# Fitting a nanobody to a four-helix bundle copper-binding protein

A helical surface rich in charged and polar side chains is a difficult thing to grip. Water already satisfies these groups, so a binder must replace the hydrogen bonds it displaces while covering whatever nonpolar surface is available. A site on a four-helix bundle copper-binding protein from Bacillaceae posed this problem for a nanobody of 121 residues.

Target sequence: MEHVKGNAMELCFEAARFCEKTYAESLDTQNTKLIRYLRDCADLCYTCGKFCARDSEFMGALAKACADVCIKCADLCESVGTDIAKQCAEACRRCAEACRQAS

Starting nanobody: EVQLLESGGGEVQPGGSLRLSCAASGFTISDYYMSWYRQAPGKQREWVSTIDNNGNTYYAESVKGRFTISRDNAKNTLYLQMSSLRAEDTAVYYCAAYDPNDPYSPPLYYWGQGTLVTVKP

Predicted structure:
């Protein structure tokens, strides 16, 4: 579990970072659906990473929610067509897989 | 009820052209993000192209310069003009749509049934 938790922590922070980059890119697009998902996904991924780092008893429950939101965020990002959004989709999918393993 | 109905698929020789259509009902196409996806046998679904609600267009690297997405708002129809077709473009092509202004309503995407494009080897 320690290796899985460490990997999940790093992947969650990576996903959060790309959600922030895609958010910044998307502010003037008026794609409110994407923008709101990016905000929620970034917040969940940051929190999930923190729970992993301190071995929170609530990590499993949060990881389940984080995986679900990451998949939805990745699906939306994939349709945007920019390099940053593509990287965000990839990071979110890797984070979601790691979170499923930790949940 | 939202519906997306693709047509225009068929067999074509390498280097040939096809135009796919997606007739939409139950919503105004120009208010939505409209996309084409494709799925080759045994492969994961792959994003192809998007036209956003402002008319901006985006393409996967594998189709840039060969495919053109467009829409006819009077007919509420999305198009994909495909040219310089290659064997690797063989797939079922799907029309997909989401409302960029309704972030939490299920489903996340609306999907058509697909239309088959076969590029002969």
């Amino acid at each position: 579990m320690e290796h899985v938790k460490g990997n999940a922590m790093e992947l969650c922070f990576e996903a959060a970072r790309f959600c922030e980059k895609t958010y910044a890119e998307s502010l003037d697009t008026q794609n409110t659906k994407l923008i709101r998902y990016l905000r929620d996904c970034a917040d969940l991924c940051y929190t999930c990473g923190k729970f992993c780092a301190r071995d929170s008893e609530f990590m499993g429950a949060l990881a389940k929610a984080c995986a679900d939101v990451c998949i939805k965020c990745a699906d939306l990002c994939e349709s945007v067509g920019t390099d940053i959004a593509k990287q965000c989709a990839e990071a979110c999918r890797r984070c979601a897989e790691a979170c499923r393993q930790a949940s | 009820e939202v519906q997306l109905l693709e047509s225009g698929g068929g067999e074509v020789q390498p280097g040939g052209s096809l135009r796919l259509s997606c007739a939409a009902s139950g919503f105004t196409i120009s208010d939505y993000y409209m996309s084409w996806y494709r799925q080759a046998p045994g492969k994961q679904r792959e994003w192809v192209s998007t036209i956003d609600n402002n008319g901006n267009t985006y393409y996967a690297e594998s189709v840039k310069g060969r495919f053109t997405i467009s829409r006819d708002n009077a007919k509420n129809t999305l198009y994909l003009q495909m040219s310089s077709l290659r064997a690797e473009d063989t797939a079922v092509y799907y029309c997909a749509a989401y409302d960029p202004n309704d972030p939490y309503s299920p489903p996340l995407y609306y999907w058509g049934q697909g239309t088959l494009v076969t590029v002969k080897p």

All structures and changes in binding were predicted by computation, and none was checked by measurement. Residues are numbered sequentially along each chain, without an antibody scheme. Every mutation was in the binder, and each mutant was compared with the parent sequence, meaning the best design up to that point.

## Asp102Asn, Tyr104Ile and Tyr109Asp

Applied to the starting binder, these CDR3 mutations were predicted to benefit binding. Tyr109 had hydrogen-bonded to target Ser79 and the backbone of target Asp75, whereas Asp109 formed a salt bridge with target Lys33. Position 104 traded packing against target Arg36 for a backbone hydrogen bond to that lysine, and position 102 lost such a bond.

The new charge pair plausibly helped, although its effect was not isolated. All three mutations were carried forward.

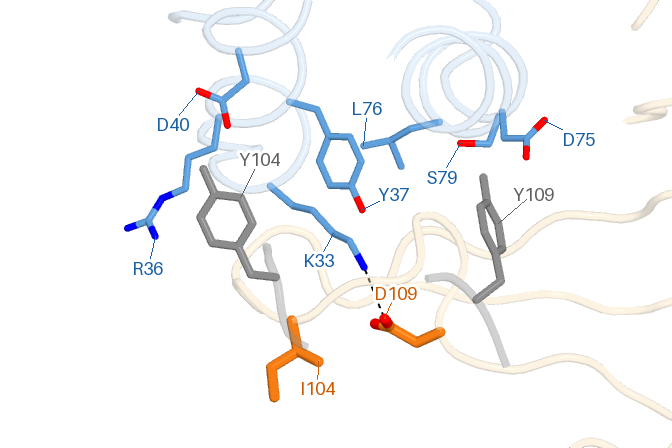
Tyr109Asp and Tyr104Ile are shown near target Lys33, Arg36, Asp75 and Ser79, with old side chains gray, new ones orange and target residues blue. Each close-up shows one of several predicted models, with close polar atoms joined by dashes; some don't hold up in repeat predictions, and the text doesn't count them.

## Ser105Gly

Predicted affinity for Ser105Gly was severely compromised. In CDR3, Ser105 had hydrogen-bonded to target Tyr37, and the mutant could not be placed reliably on the target. Glycine removes the hydroxyl and loosens the backbone, either of which might explain the loss. Serine stayed.

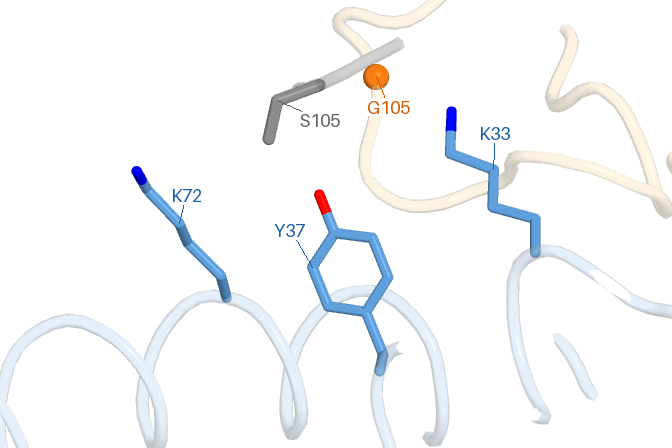
Ser105Gly is overlaid on the parent's pose beside target Lys33, Tyr37 and Lys72.

## Ser35Thr, Tyr58Leu and Pro106Leu

For this mutant, computed binding was far lower. Ser35 in CDR1 had grazed target Ser79, Tyr58 in CDR2 had covered target Gly81 and Thr82, and the Pro106 backbone in CDR3 had bonded to target Lys33. With all three loops altered and no dependable structure, the cause remained open, and the set was dropped.

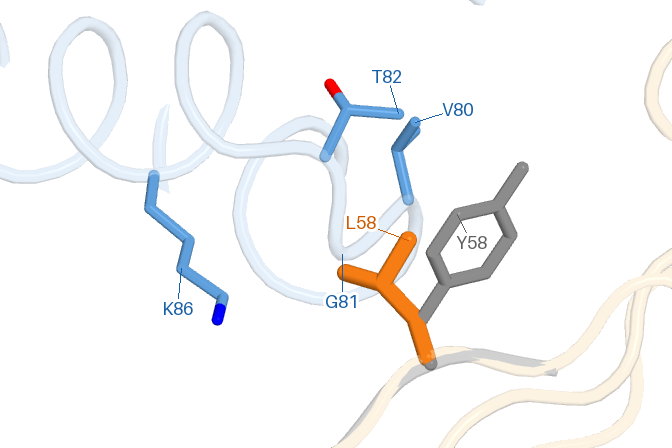
Tyr58Leu is overlaid on the parent's pose near target Val80, Gly81 and Thr82.

## Pro107Ser

After Pro107Ser, the binder was expected to hold the target far more loosely than the parent sequence did. This CDR3 proline had nestled against target Tyr37, Lys72, Asp75 and Leu76 while its backbone bonded to target Lys33. No convincing complex emerged with serine, which probably supplied neither the ring's nonpolar surface nor its rigidity. Proline was retained.

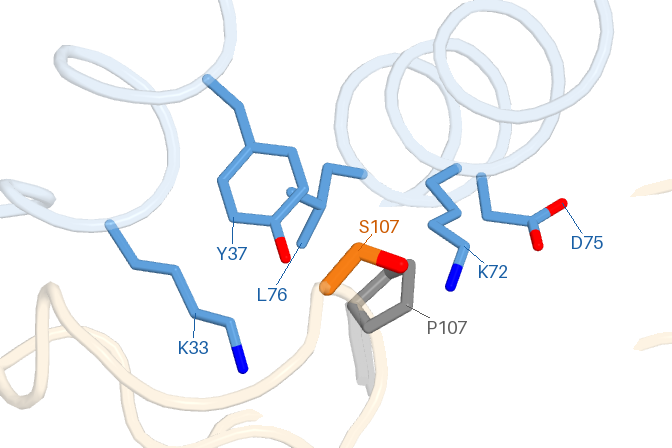
Pro107Ser is shown among target Lys33, Tyr37, Lys72, Asp75 and Leu76.

## Ile104Tyr

Modelling indicated that Ile104Tyr strengthened the interface. The restored tyrosine only brushed target Arg36, whereas isoleucine had made a backbone hydrogen bond to target Lys33, so the contacts did not explain the gain. Perhaps isoleucine, which branches close to the backbone, suited the loop poorly. This mutant became the parent sequence, keeping Asn102 and Asp109.

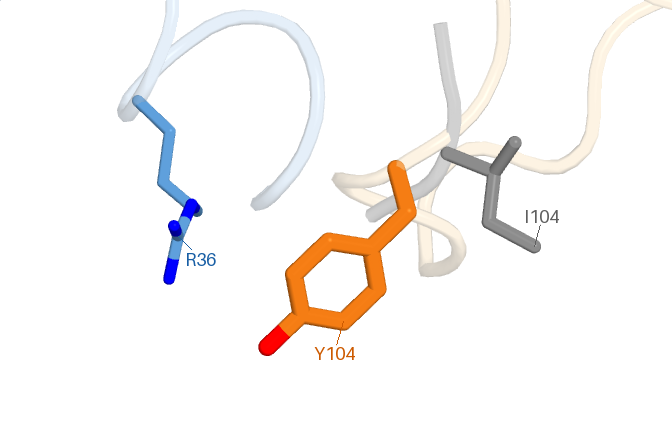
Ile104Tyr is shown beside target Arg36.

## Asp99Lys, Pro100Gln and Asn102Phe

Together, these CDR3 mutations were predicted to be highly detrimental to binding. Asp99 and Asn102 had scarcely reached target Lys33, but Pro100 had rested on target Asn31 and made backbone-to-backbone hydrogen bonds with target Thr32 and Lys33. Losing proline may have disturbed that pairing, and Lys99 may have repelled the target lysine. The mutant had no clear binding position and was set aside.

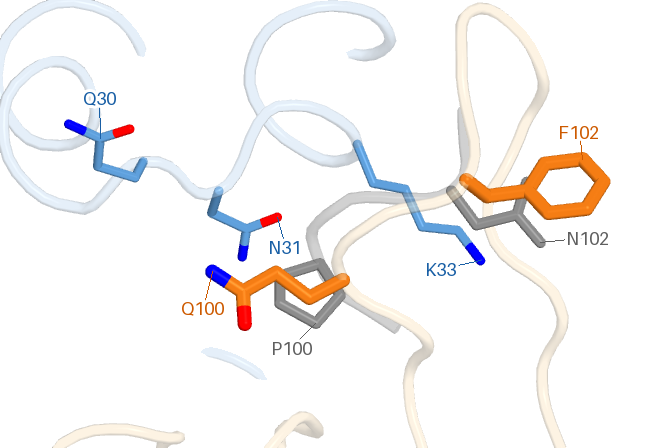
Pro100Gln and Asn102Phe are overlaid on the parent's pose near target Gln30, Asn31 and Lys33.

## Tyr59Trp, Tyr104Asn and Ser105Pro

The expected affinity of this combination was badly compromised. Trp59 in CDR2 gained a backbone hydrogen bond to target Lys86, as did Asn104 to target Lys33. However, Ser105 had bonded to target Lys33 and, through its backbone, to target Tyr37, which Pro105 merely skimmed. Proline has neither a hydroxyl nor a backbone NH, and that loss may have outweighed the gains. None of the mutations was kept.

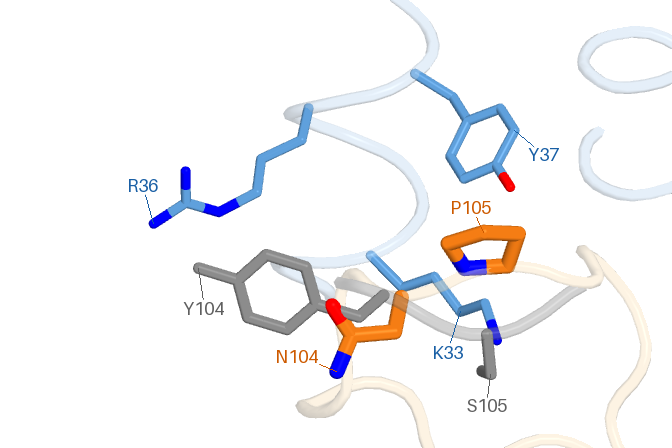
Ser105Pro and Tyr104Asn are shown with target Lys33, Arg36 and Tyr37.

## Tyr58Asp

For Tyr58Asp, predicted binding was much lower. The ring had lain across Gly81 and Thr82 in a target loop, where glycine leaves the backbone exposed to a flat partner. A short, charged aspartate probably could not provide that cover, and no reliable complex was obtained. Tyrosine stayed.

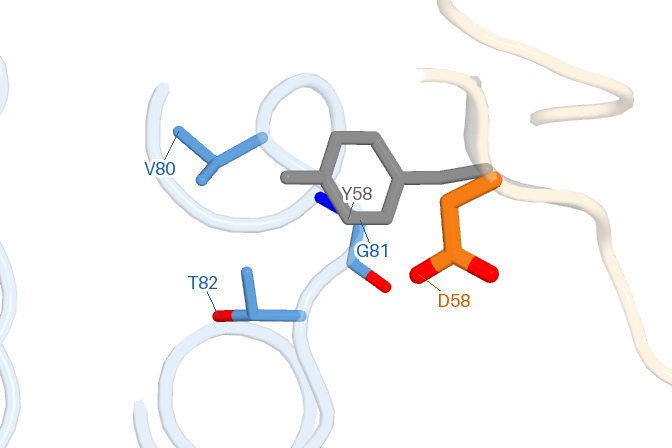
Tyr58Asp is overlaid on the parent's pose beside target Val80, Gly81 and Thr82.

## Tyr98Glu, Asn102Arg and Pro107Ser

After these mutations, the binder's modelled grip was far looser than that of the parent sequence. Tyr98 in CDR3 had hydrogen-bonded to target Asn31 and leaned on target Lys33 and Leu76, while Asn102 was peripheral. Pro107Ser had already left the binding position uncertain by itself, so this discarded mutant said little about the other two mutations.

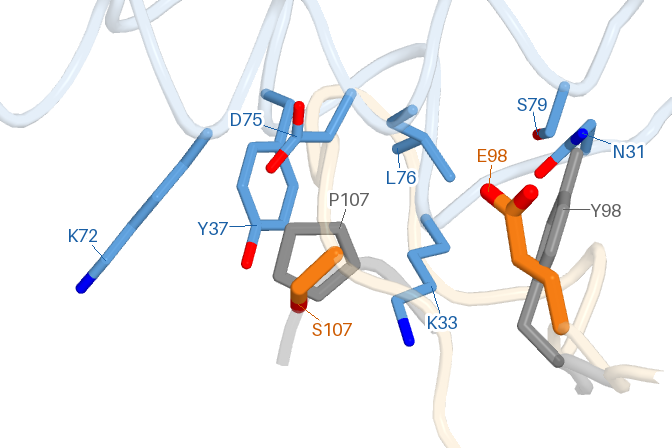
Tyr98Glu and Pro107Ser are overlaid on the parent's pose near target Asn31, Lys33, Tyr37 and Leu76.

## Thr50Gln, Asn101Gln and Pro107Leu

The model suggested that this set greatly weakened the interface. Thr50 in CDR2 had hydrogen-bonded to the backbone of target Ser79, and Asn101 had lightly touched target Gln30 and Thr32. Replacing the closely packed Pro107 was again a likely cause, but no trustworthy structure was available to support this. The parent sequence stood.

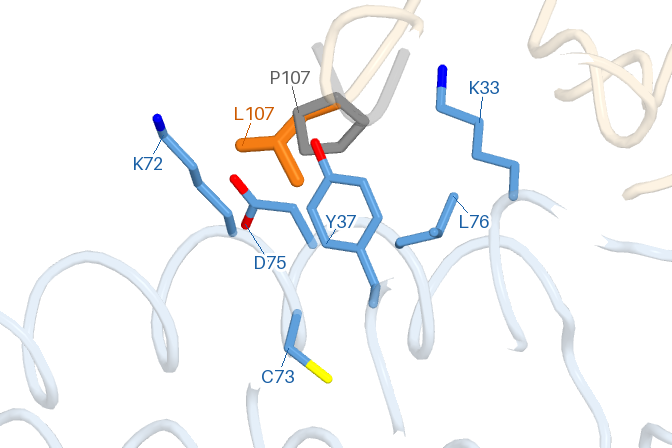
Pro107Leu is overlaid on the parent's pose among target Tyr37, Lys72, Asp75 and Leu76.

## Tyr33Phe

Applied to this binder, Tyr33Phe was predicted to be neutral for binding. Either ring at this CDR1 position rested against target Asn31, suggesting that the hydroxyl was dispensable. Binder Asn102 gained a backbone hydrogen bond to target Lys33 without evident benefit, and tyrosine was kept.

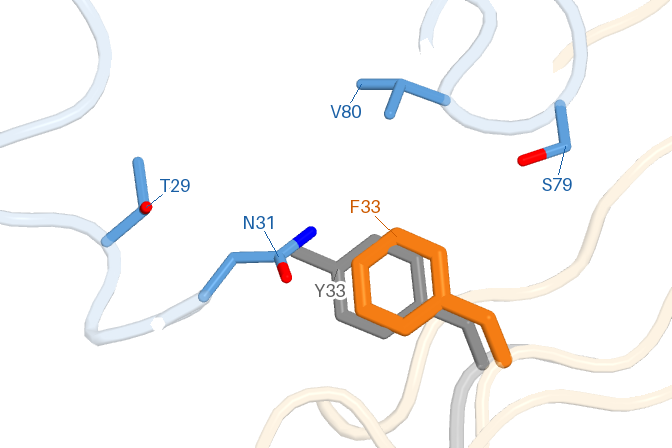
Tyr33Phe is shown near target Thr29, Asn31, Ser79 and Val80.

## Asp99Trp, Pro100Ser and Ser105Asp

Computed affinity for this trio was heavily compromised. It put a bulky residue at the marginal position 99 and replaced both Pro100 and Ser105, which had hydrogen-bonded to target Lys33 and nearby residues. Disruption of that network was plausible, though the bound arrangement was unresolved. The mutant was dropped.

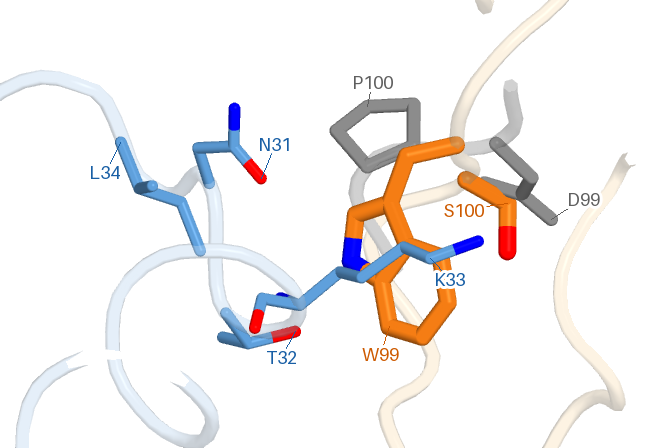
Pro100Ser and Asp99Trp are overlaid on the parent's pose beside target Asn31, Thr32 and Lys33.

## Tyr33Leu, Tyr104Asp and Pro106Gln

With these mutations, predicted binding was far lower. Binder Tyr33 had packed against target Asn31, Tyr104 had grazed target Arg36, and the Pro106 backbone had bonded to target Lys33. Losing the ring at 33 or the stiffness at 106 could have mattered, but the effects were inseparable. The mutant gave no credible complex and was not kept.

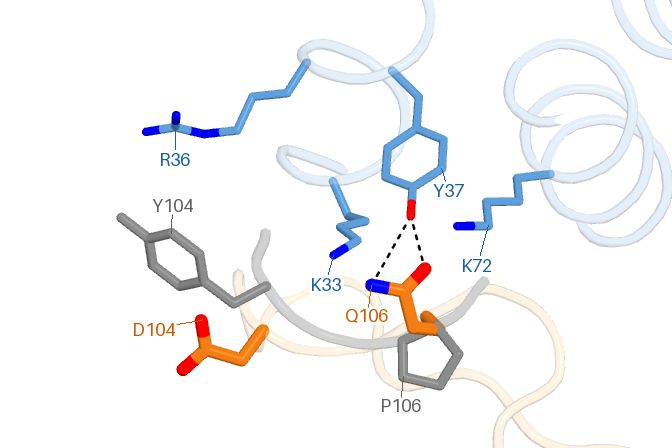
Pro106Gln and Tyr104Asp are shown with target Lys33, Arg36, Tyr37 and Lys72.

## Tyr104Phe

After Tyr104Phe, the binder was expected to hold on about as tightly as the parent sequence. A faint contact with target Arg36 gave way to a backbone hydrogen bond to target Lys33, and binder Ser105 gained a bond to target Lys72. Extra hydrogen bonds need not help, since they often just replace bonds to water. Tyr104 remained.

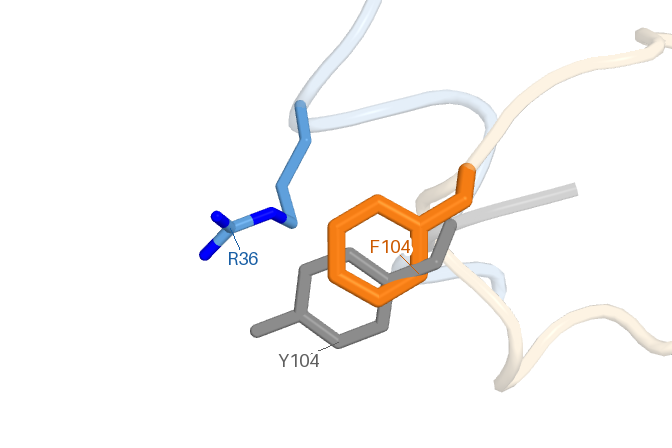
Tyr104Phe is shown beside target Arg36.

## Tyr98Ser

According to the model, Tyr98Ser strengthened the interface. Tyrosine had bonded to target Asn31 and pressed against target Lys33 and Leu76, whereas serine hydrogen-bonded directly to the lysine. Binder Leu108 gained packing against target Ser79, while Pro100 lost a backbone bond to target Thr32.

A small polar side chain may have suited the lysine's charged tip better and let the loop settle. This mutant became the parent sequence.

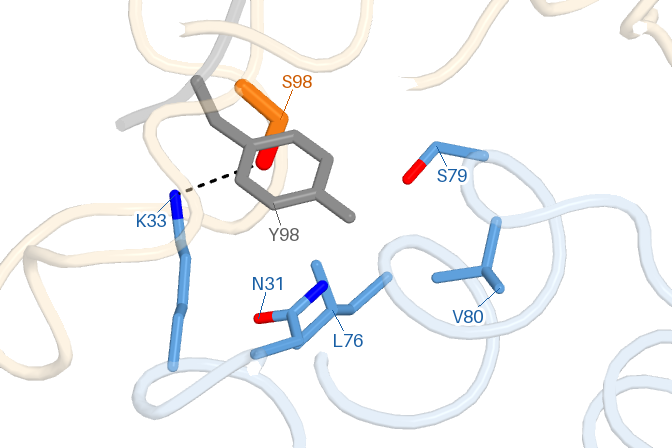
Tyr98Ser is shown among target Asn31, Lys33, Leu76 and Ser79.

## Pro103Arg

In this background, Pro103Arg was predicted to be detrimental to binding. The CDR3 proline had lain against target Thr32 and Arg36. Arginine kept contact with the latter but brought two positive charges together. Repulsion probably outweighed the backbone hydrogen bonds gained from binder Asp99 to target Lys33 and from binder Pro100 to target Thr32. Proline stayed.

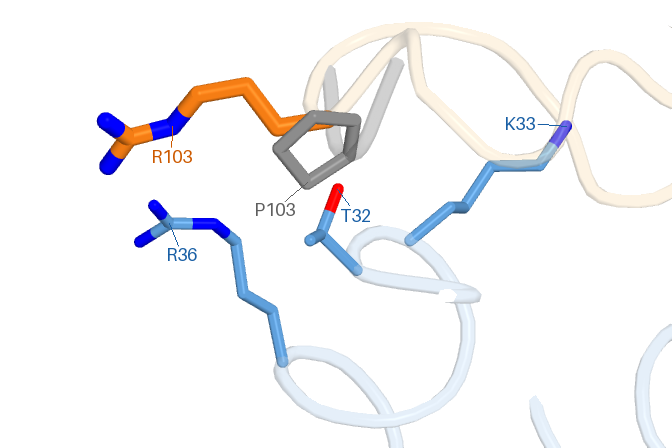
Pro103Arg is shown with target Thr32, Lys33 and Arg36.

## Tyr33Trp, Ser35Thr and Thr50Leu

Modelled affinity for this mutant was severely compromised. In the parent sequence, Tyr33 now rested on target Val80, Ser35 grazed target Ser79, and Thr50 both packed against that serine and bonded to its backbone. Three larger side chains may have crowded this patch, and leucine lacks threonine's hydroxyl. The mutant could not be positioned with confidence and was discarded.

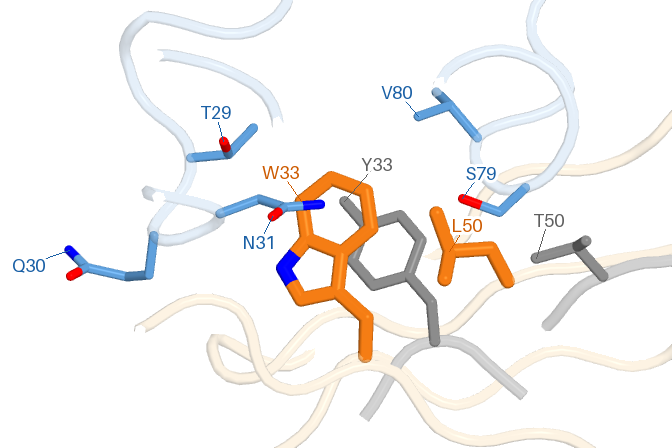
Tyr33Trp and Thr50Leu are overlaid on the parent's pose near target Asn31, Ser79 and Val80.

## Tyr104Asp

For Tyr104Asp alone, predicted binding was steady. Tyrosine had only brushed target Arg36, and aspartate made no lasting target contact despite its complementary charge. This suggested that the earlier loss with Tyr33Leu and Pro106Gln owed more to those mutations, although the parent sequence had since changed. Tyr104 was retained.

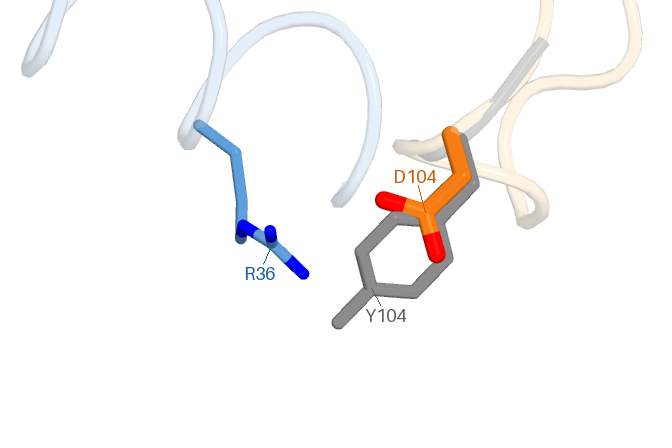
Tyr104Asp is shown beside target Arg36.

## Tyr58Phe

After Tyr58Phe, the binder's computed hold was about as tight as that of the parent sequence. Phenylalanine covered target Gly81 and Thr82 just as tyrosine had. Set beside Tyr58Asp, this implied that the ring mattered more than its hydroxyl. The mutation was not carried forward.

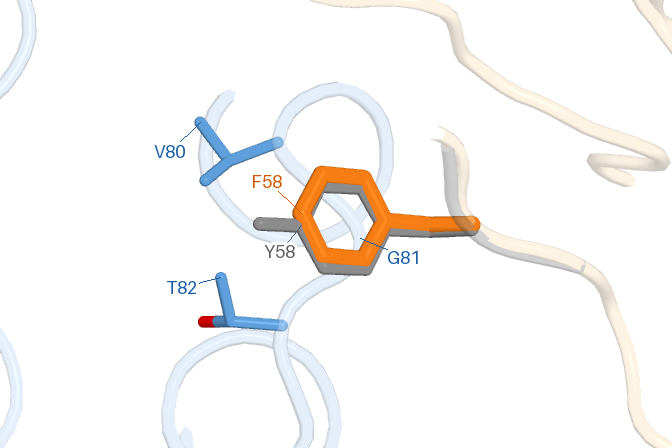
Tyr58Phe is shown against target Val80, Gly81 and Thr82.

## What the target asked of a binder

The best design carried Tyr98Ser, Asp102Asn and Tyr109Asp. Its predicted binding ranked far above that of the start, and its interface was modelled with confidence.

Final nanobody: EVQLLESGGGEVQPGGSLRLSCAASGFTISDYYMSWYRQAPGKQREWVSTIDNNGNTYYAESVKGRFTISRDNAKNTLYLQMSSLRAEDTAVYYCAASDPNNPYSPPLDYWGQGTLVTVKP

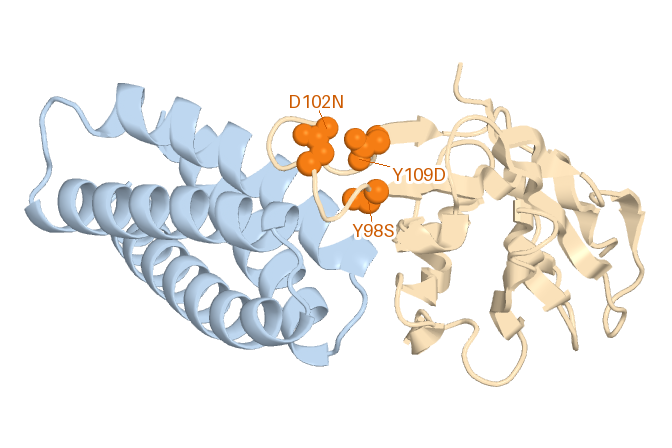
The whole final complex is shown with the target pale blue, the binder pale orange and the side chains that differ from the start as orange spheres.

The predictions favored a CDR3 that surrounded target Lys33 with polar partners: a carboxylate at 109, small hydroxyl side chains at 98 and 105, and backbone groups at 100, 106 and 107. They favored proline at 107, against target Tyr37 and Leu76, and at 103, against target Arg36. Support for the binder's Asp109, Pro100 and Pro106 was less direct, because these positions changed only in combinations.

Outside CDR3, the preferred design laid an aromatic ring at 58 over target Gly81 and Thr82. Binder Thr50 bonded to the backbone of target Ser79, and framework Trp47, which was never varied, covered target Glu78, Gly81 and Lys86. Binder positions 33 and 58 tolerated phenylalanine, and 104 accepted phenylalanine or aspartate, though isoleucine fared worse than tyrosine.

The predictions argued against glycine at 105, serine at 107, aspartate at 58 and a positive charge at 103 beside target Arg36.